A binder for this site on the acylphosphatase from a Candidatus Woesearchaeota archaeon faces a mixed chemical problem. A helix presents alternating charges, while the neighboring strands offer nonpolar side chains and backbone groups available for hydrogen bonding. Burying nonpolar surface is generally favorable, but burying a charge without a partner is costly.

Target sequence: MHGLWSKAQCKDADMIALSIIIKGRVQGVHYRRFAKQLADRLGLKGWIRNLENGDVEVLVQGARYKLEIFSEGLRKGPPNSRIDSIEIKKVKEDDFSGFSIIEQT

Starting nanobody: QVQLVESGGGLVRPGGSLRLSCAASGSGIALYDVGWYRQAPGKQRELVARISTDGSINYADSVKGRFTISRDNAKNAVYLQMNSLKPEDTAVYYCNAQNLLDPDDEYWGQGTQVTVSS

Folding the sequences together gives this model.
Amino acid sequence: MHGLWSKAQCKDADMIALSIIIKGRVQGVHYRRFAKQLADRLGLKGWIRNLENGDVEVLVQGARYKLEIFSEGLRKGPPNSRIDSIEIKKVKEDDFSGFSIIEQT
Amino acid sequence: QVQLVESGGGLVRPGGSLRLSCAASGSGIALYDVGWYRQAPGKQRELVARISTDGSINYADSVKGRFTISRDNAKNAVYLQMNSLKPEDTAVYYCNAQNLLDPDDEYWGQGTQVTVSS
Repeated sequence: MHGLWSKAQCKDADMIALSIIIKGRVQGVHYRRFAKQLADRLGLKGWIRNLENGDVEVLVQGARYKLEIFSEGLRKGPPNSRIDSIEIKKVKEDDFSGFSIIEQT
Repeated sequence: QVQLVESGGGLVRPGGSLRLSCAASGSGIALYDVGWYRQAPGKQRELVARISTDGSINYADSVKGRFTISRDNAKNAVYLQMNSLKPEDTAVYYCNAQNLLDPDDEYWGQGTQVTVSS
């Protein structure tokens, strides 16, 4: 887990959490791998998963400017994807050790 | 840094339709609430329609049912479909983008003229 100073410092140092829903042709096109590679490069934390309705859901946490770069990457997506909409909400921060692809059962 | 360019304005008869476009460049607008405002001569600028980052939409009462706002993430653009236009809709229409994460990070387009007259 985070050290005491690190956890408190992250919250006070503009740590932001976003919930993102991406609609379009976003499953079966390596979208989650693309997003994870970008999140890892930026040091962002959270997770990404496919939804049964064909959408992709992301929960992502980090500094404002990294989230801006990440969101632009999500809008562009990997080759062969089509992004029809991106819906973003601010949500409560949580503890994450990294950025993970969540597999469904 | 976001730059906004409006287009699609023009002269139209009452009852007609126009589609306004707001094209964003410089950076993407997925993290921005985007809205259309209008200003008629001698009047204050007023909200027409706004689409938030979470997809929720707010319309001014005067345009509800006649105007539709939408967002196209692939084209990094926002649109205002204006139907059943009336002379009182005559104004300069401005696009506005406001960052979800910093409301002071706000941008305006230069505006596009809409004229509804016989």

Every structure here is computed, and every verdict on binding comes from a prediction about the interface, not a measurement. Residues are numbered sequentially along each chain, not by an antibody scheme.

Initially, the binder's CDR1 loop rests Leu31 against target Glu68, Ser71 and Ile88. In CDR2, Thr53 and Asp54 form backbone hydrogen bonds with target Ile88. In CDR3, Leu101 lies against target Ile16, Arg64 and Lys90, while Asp102 and Asp105 form salt bridges with Arg64. Each step makes substitutions in the parent sequence, the best nanobody so far.

Q: What does Ala30Ile + Gly55Asn do, in CDR1 and CDR2?

A: The pair is predicted to strengthen binding and becomes the parent sequence. Ala30 only grazes target Ile88, whereas Ile30 packs against Ser71, Arg75, Ile86 and Ile88, plausibly filling space between helix and strand. Asn55, like the glycine, hardly meets the target. Backbone hydrogen bonds from binder Gly28 and Asp54 are lost. Isoleucine is the likelier contributor, though it is not tested alone.

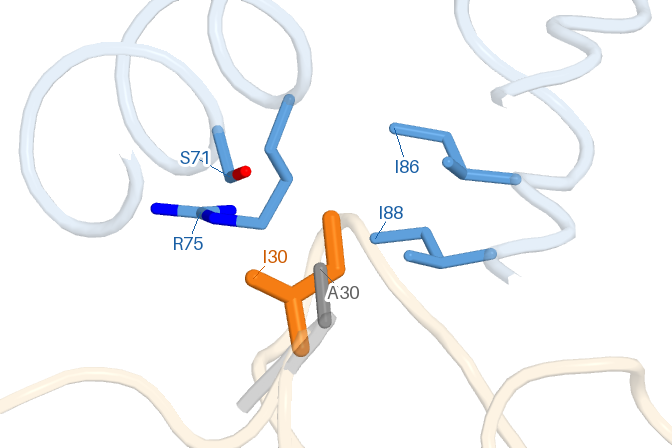
Ala30Ile beside target Ser71, Arg75, Ile86 and Ile88, with the old side chain gray, the new one orange and target residues blue. In every panel, a dashed line is a polar contact in that particular model; the description keeps to bonds found in a majority of the models.

Q: How does Ile30Phe + Thr53Phe + Asn55Gly + Asp105Arg fare, spanning all three loops?

A: It is strongly disfavored by the calculation, which finds no reliable binding arrangement. The phenylalanines may crowd the places where Ile30 and Thr53 meet target Ile88, and Arg105 replaces a salt-bridge partner of target Arg64 with a like charge. Gly55 merely restores the original residue.

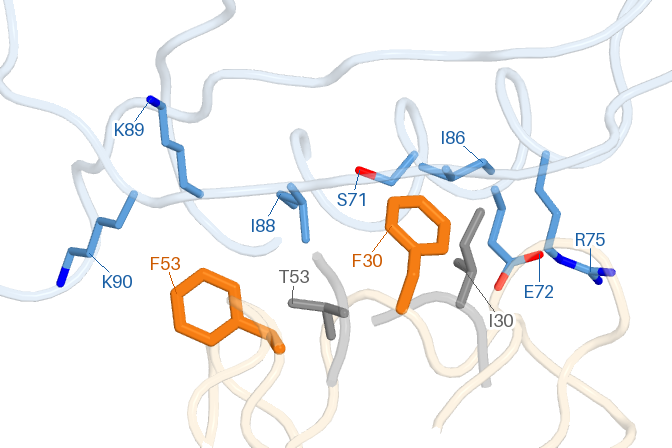
Ile30Phe and Thr53Phe near target Ser71, Arg75, Ile86 and Ile88.

Q: What follows from Leu100Ile + Leu101Ile in CDR3?

A: This variant comes out ahead in the prediction and is carried forward. Both leucines pack against target Lys90; Ile100 only brushes it, and Ile101 keeps just Ile16 and Arg64. Elsewhere, binder Asp54 regains its backbone bond to target Ile88, and Asp105 packs against Arg64. Branching nearer the backbone may reshape the loop, since the isoleucines' own contacts do not explain the gain.

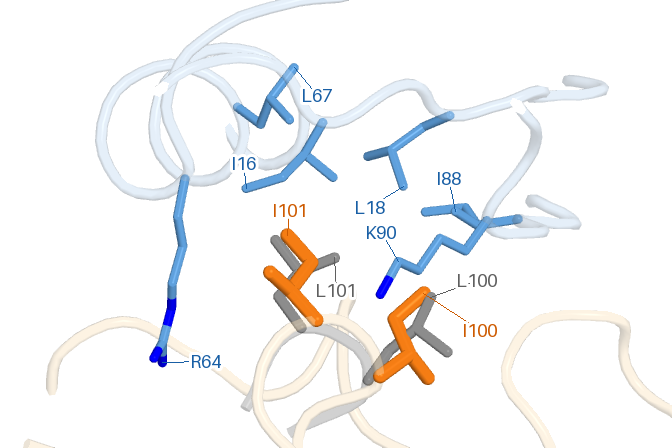
Leu100Ile and Leu101Ile with target Ile16, Arg64, Ile88 and Lys90.

Q: What about Gly28Ser + Val34Met in CDR1, together with Gln98Arg + Asp105Glu in CDR3?

A: The set is predicted to be beneficial, so the parent sequence takes all four. Ser28 hydrogen-bonds to target Glu72, where glycine had no stable contact, and the longer Glu105 preserves the salt bridge to target Arg64. Positions 34 and 98 make no lasting target contact before or after.

Binder Ile30 now reaches Glu72, Tyr32 hydrogen-bonds to Arg64, and the Ile101 backbone bonds to Lys90. Leu31 leaves target Ser71, and the binder's framework loses hydrogen bonds to Ile86 and Arg75. No single substitution can be credited.

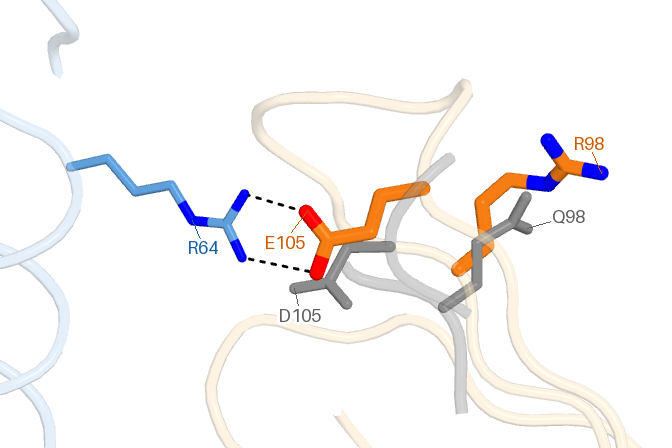
Asp105Glu and Gln98Arg, shown with target Arg64.

Q: How does CDR3 respond to Asn99His + Glu105Trp?

A: The variant is much less likely to bind, by the model, and is dropped. His99 packs on target Arg64 and hydrogen-bonds to Glu68, both of which Asn99 only skims. Trp105 also lies against Arg64 but cannot form a salt bridge, and CDR1 loses packing on target Glu72 and Leu18. The new contacts apparently cannot repay these losses.

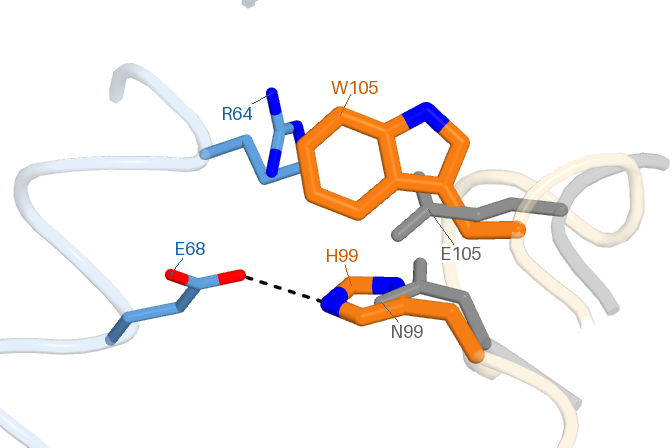
Asn99His and Glu105Trp beside target Arg64 and Glu68.

Q: What happens with Leu31Pro + Glu105Gln, in CDR1 and CDR3?

A: Predicted binding weakens sharply, and the complex cannot be modelled with confidence. In the parent sequence, Leu31 packs on target Leu18, Glu68 and Ile88. Proline is shorter and constrains the backbone, while glutamine lacks the charge that pairs with target Arg64. Either could be responsible.

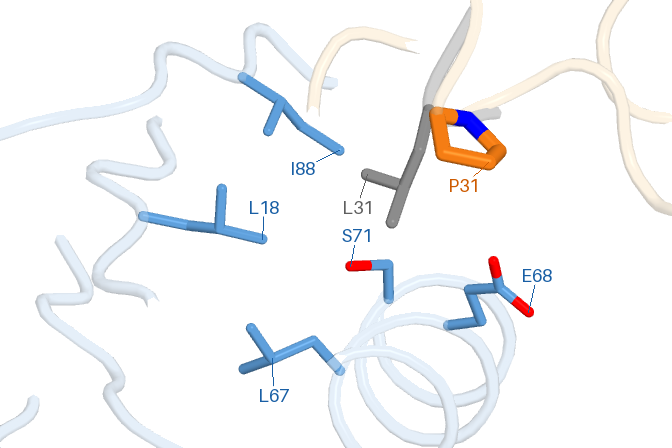
Leu31Pro laid onto the earlier design's pose, near target Leu18, Glu68 and Ile88.

Q: Where does Leu31Met + Asn55Ser + Asn99Ser + Ile101Leu lead, across the three loops?

A: It comes out far behind in the prediction. Met31 trades target Ile88 for Leu67, and binder Ser28 and Ile30 stop packing on Glu72. Ser55 gains contact with target Glu87, Ser99 remains peripheral, and Leu101 keeps the isoleucine's contacts. A shifted CDR1 is a possible cause, although the contacts only partly explain so large a fall.

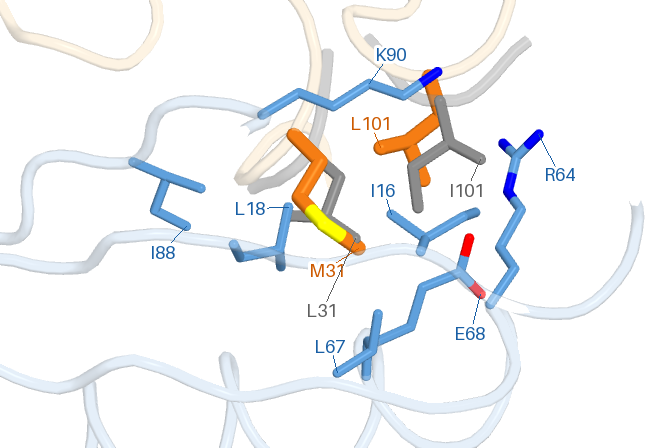
Leu31Met and Ile101Leu among target Ile16, Leu18, Arg64, Leu67 and Ile88.

Q: What is the effect of Ile30Leu in CDR1 with Asn99Trp + Ile100Trp + Glu105Thr in CDR3?

A: The combination is predicted to be highly deleterious, with no dependable placement on the target. Adjacent tryptophans add considerable bulk where the old residues scarcely reach the target, and Thr105 cannot balance the charge of target Arg64. The leucine's share is unknown.

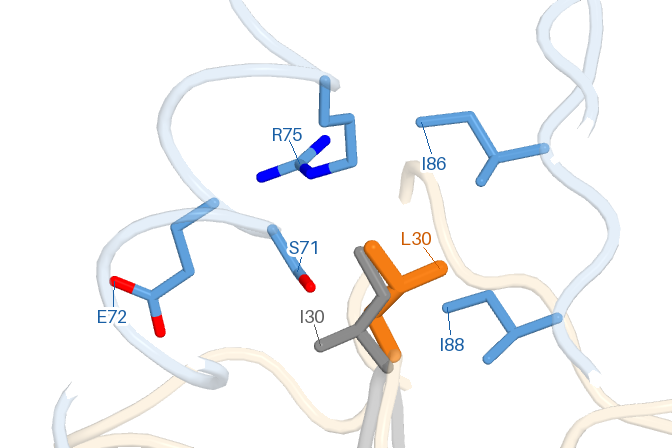
Ile30Leu with target Ser71, Glu72, Arg75, Ile86 and Ile88.

Q: And Ile30Leu + Ile100Val, in the same loops?

A: This pair is disfavored by the calculation. Leu30 keeps target Ser71, Arg75 and Ile88 but misses Glu72 and Ile86. Binder Ser28 also loses Glu72, and Leu31 loses Leu18. Val100, like Ile100, sits at the margin. Leucine and isoleucine are isomers, so the position of the branch may matter at residue 30, though valine's effect is not separated.

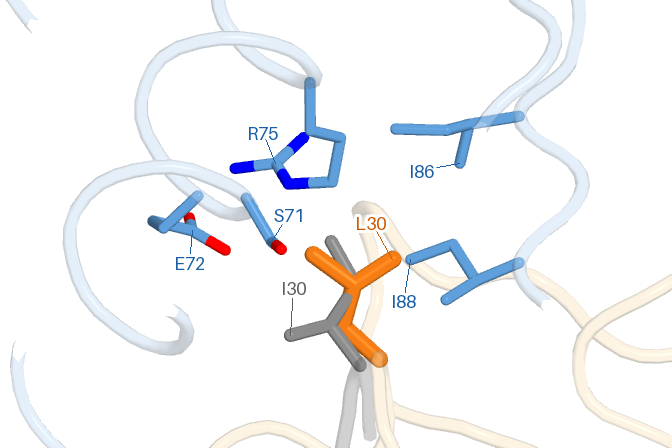
Ile30Leu facing target Ser71, Glu72, Arg75, Ile86 and Ile88.

Q: What comes of Tyr32Lys + Asp54Ile, in CDR1 and CDR2?

A: They are predicted to weaken binding. Lys32 gives up tyrosine's hydrogen bond to target Arg64, whose charge may repel it. Ile54 packs on target Glu87 but loses aspartate's contact with Lys89 and backbone bond to Ile88. Binder Ile100 gains packing on Ile88 and Lys89, while Leu31 loses Leu18. The lost hydrogen bonds may outweigh the new packing.

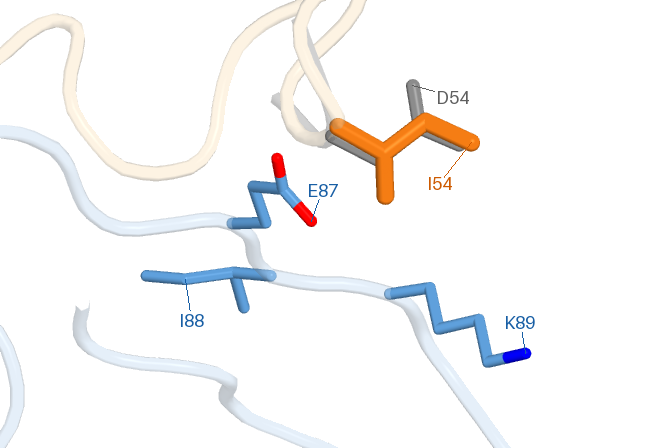
Asp54Ile along target Glu87, Ile88 and Lys89.

Q: How does Tyr32Ser + Ile101Trp perform, in CDR1 and CDR3?

A: Binding becomes far less likely, by the model, and no convincing complex emerges. Serine is probably too short to reach target Arg64 as tyrosine does, and tryptophan may overfill the space isoleucine occupies against target Ile16 and Arg64.

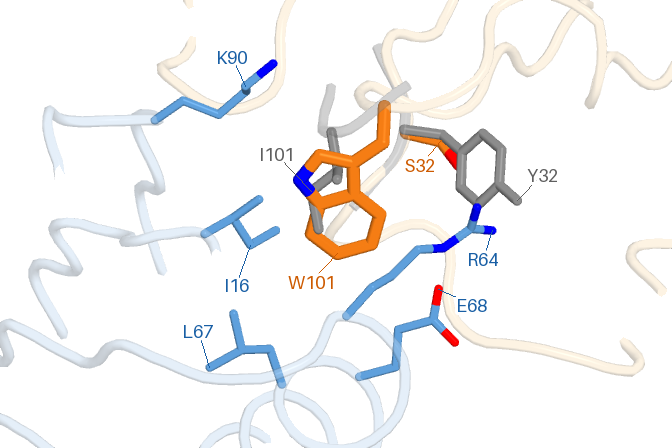
Ile101Trp and Tyr32Ser near target Ile16, Arg64 and Lys90.

Q: What does Ile101Met + Asp102Thr do within CDR3?

A: The calculation disfavors it heavily. Met101 keeps the old contacts and adds target Leu67 and Glu68, while Thr102 hydrogen-bonds to Arg64, which Asp102 by now only grazes. Binder Leu31 gains target Ser71, but Ser28 and Ile30 lose packing on Glu72, and Asp54 loses its backbone bond to Ile88. Local gains may come at the cost of how the other loops sit.

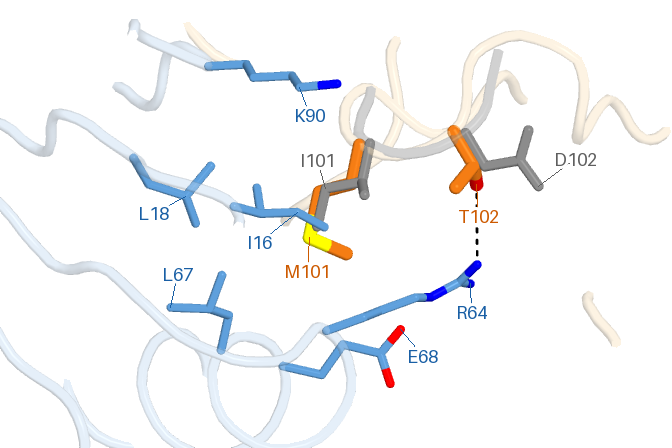
Ile101Met and Asp102Thr with target Ile16, Arg64, Leu67 and Glu68.

Q: How does CDR1 respond to Ile30Val + Leu31Tyr?

A: The variant falls far behind in the prediction, and its position on the target is uncertain. Valine shortens the side chain spanning target Glu72 and Ile86, while tyrosine brings a large ring where leucine meets Leu18 and Ile88. A gap, crowding or both could be involved.

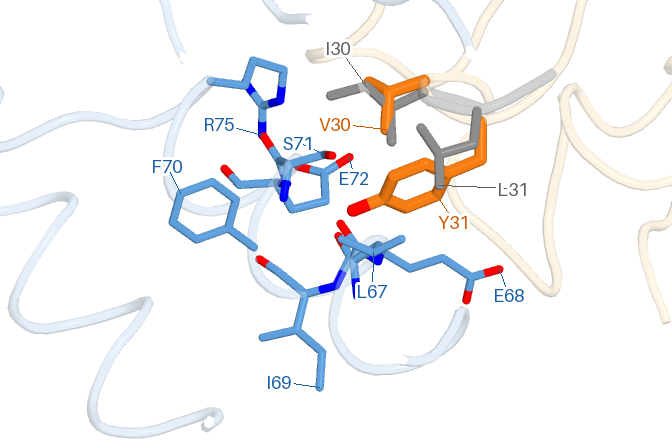
Leu31Tyr and Ile30Val laid onto the earlier design's pose, beside target Leu67, Glu68, Ser71 and Arg75.

Q: What results from Leu31Met + Asp54Ile, in CDR1 and CDR2?

A: The predicted effect is severely deleterious, leaving no trustworthy structure. Both original residues contact target Ile88, and each replacement lost that contact in an earlier step. Together they may loosen the hold on this strand from both loops.

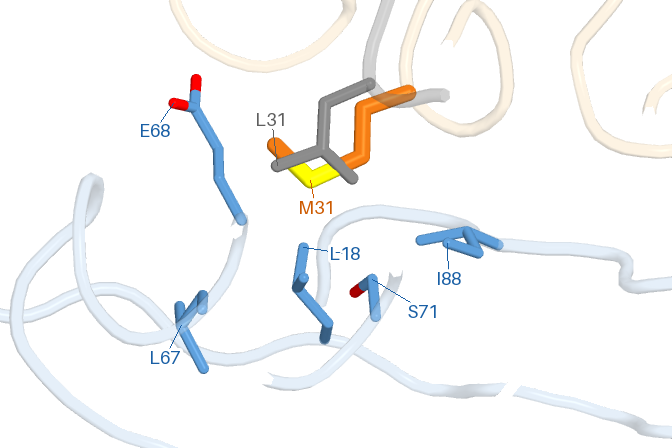
Leu31Met near target Leu18, Leu67, Glu68 and Ile88.

Q: What about Asp54Arg + Asn99Glu, in CDR2 and CDR3?

A: These are predicted to weaken binding greatly, and the model settles on no clear arrangement. In the parent sequence, position 54 lies against target Lys89 and position 99 near Glu68 as well as Arg64. The new charges could be repelled by Lys89 and Glu68, respectively.

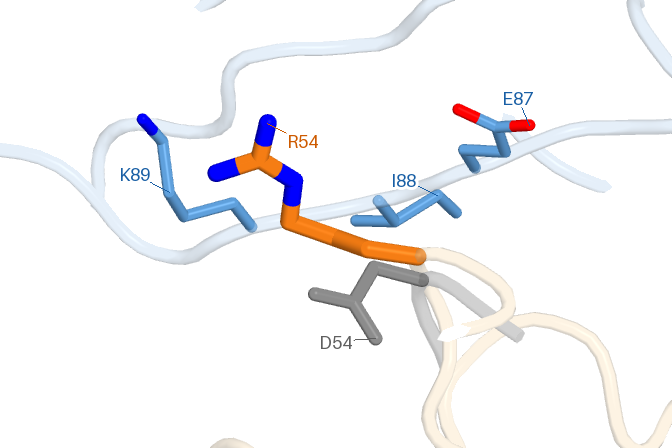
Asp54Arg beside target Glu87, Ile88 and Lys89.

Q: How does Ser28Phe + Asp54Glu fare, in CDR1 and CDR2?

A: It comes out behind in the prediction. Phe28 still touches target Glu72 but has no hydroxyl to bond with it. Glu54 keeps the charge and the contact with target Lys89, yet loses the backbone bond to Ile88, so charge alone may not suffice. Binder Ile30, Leu31 and Tyr32 also lose their contacts with Glu72, Leu18 and Arg64, respectively.

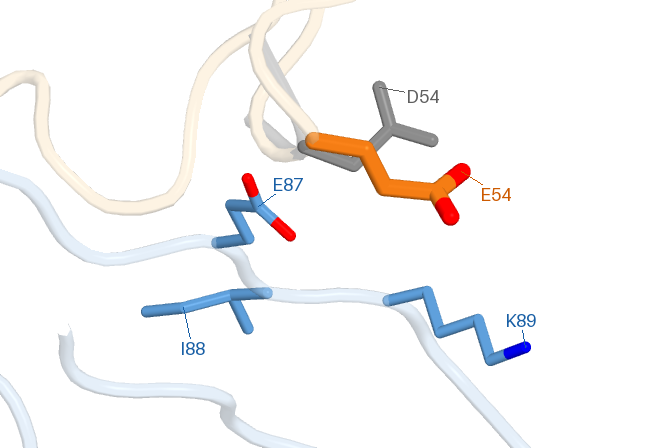
Asp54Glu with target Glu87, Ile88 and Lys89.

The best design overall is the parent sequence from step 4, which carries Gly28Ser + Ala30Ile + Val34Met + Gly55Asn + Gln98Arg + Leu100Ile + Leu101Ile + Asp105Glu. It comes out far ahead of the start in the prediction, with a confidently modelled interface.

Final nanobody: QVQLVESGGGLVRPGGSLRLSCAASGSSIILYDMGWYRQAPGKQRELVARISTDNSINYADSVKGRFTISRDNAKNAVYLQMNSLKPEDTAVYYCNARNIIDPDEEYWGQGTQVTVSS

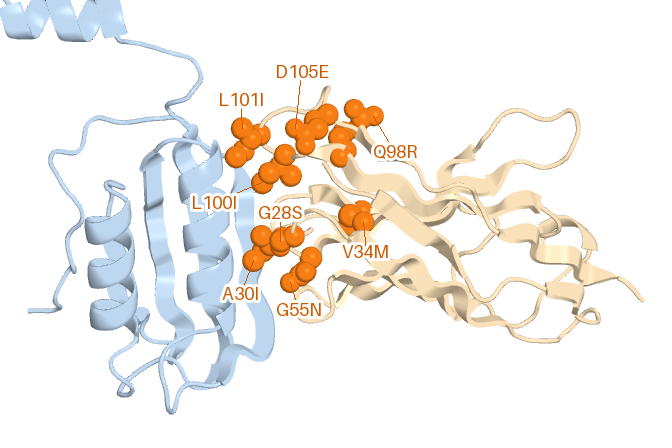
The whole final complex, with the target pale blue, the binder pale orange and side chains that differ from the start as orange spheres.

Because every step combines substitutions, preferences at single positions remain inferences. The predictions favor branched aliphatic side chains of a particular shape: binder Ile30 between the target's helix and its Ile86 and Ile88, Leu31 against Leu18 and Ile88, and Ile101 against Ile16 and Arg64. Around these, they favor a small hydrogen-bond donor, Ser28, for target Glu72; Thr53 and Asp54 bonding to the backbone of target Ile88; and Tyr32 with an acidic residue at 105 to engage target Arg64.

The calculation disfavors variants that put aromatic bulk at binder positions 28, 30, 31, 53 or 99 to 101, remove the negative charge at 105, or replace Tyr32 or Asp54. It also argues against adding contacts in one loop when the others lose their hold on target Glu72 or Ile88.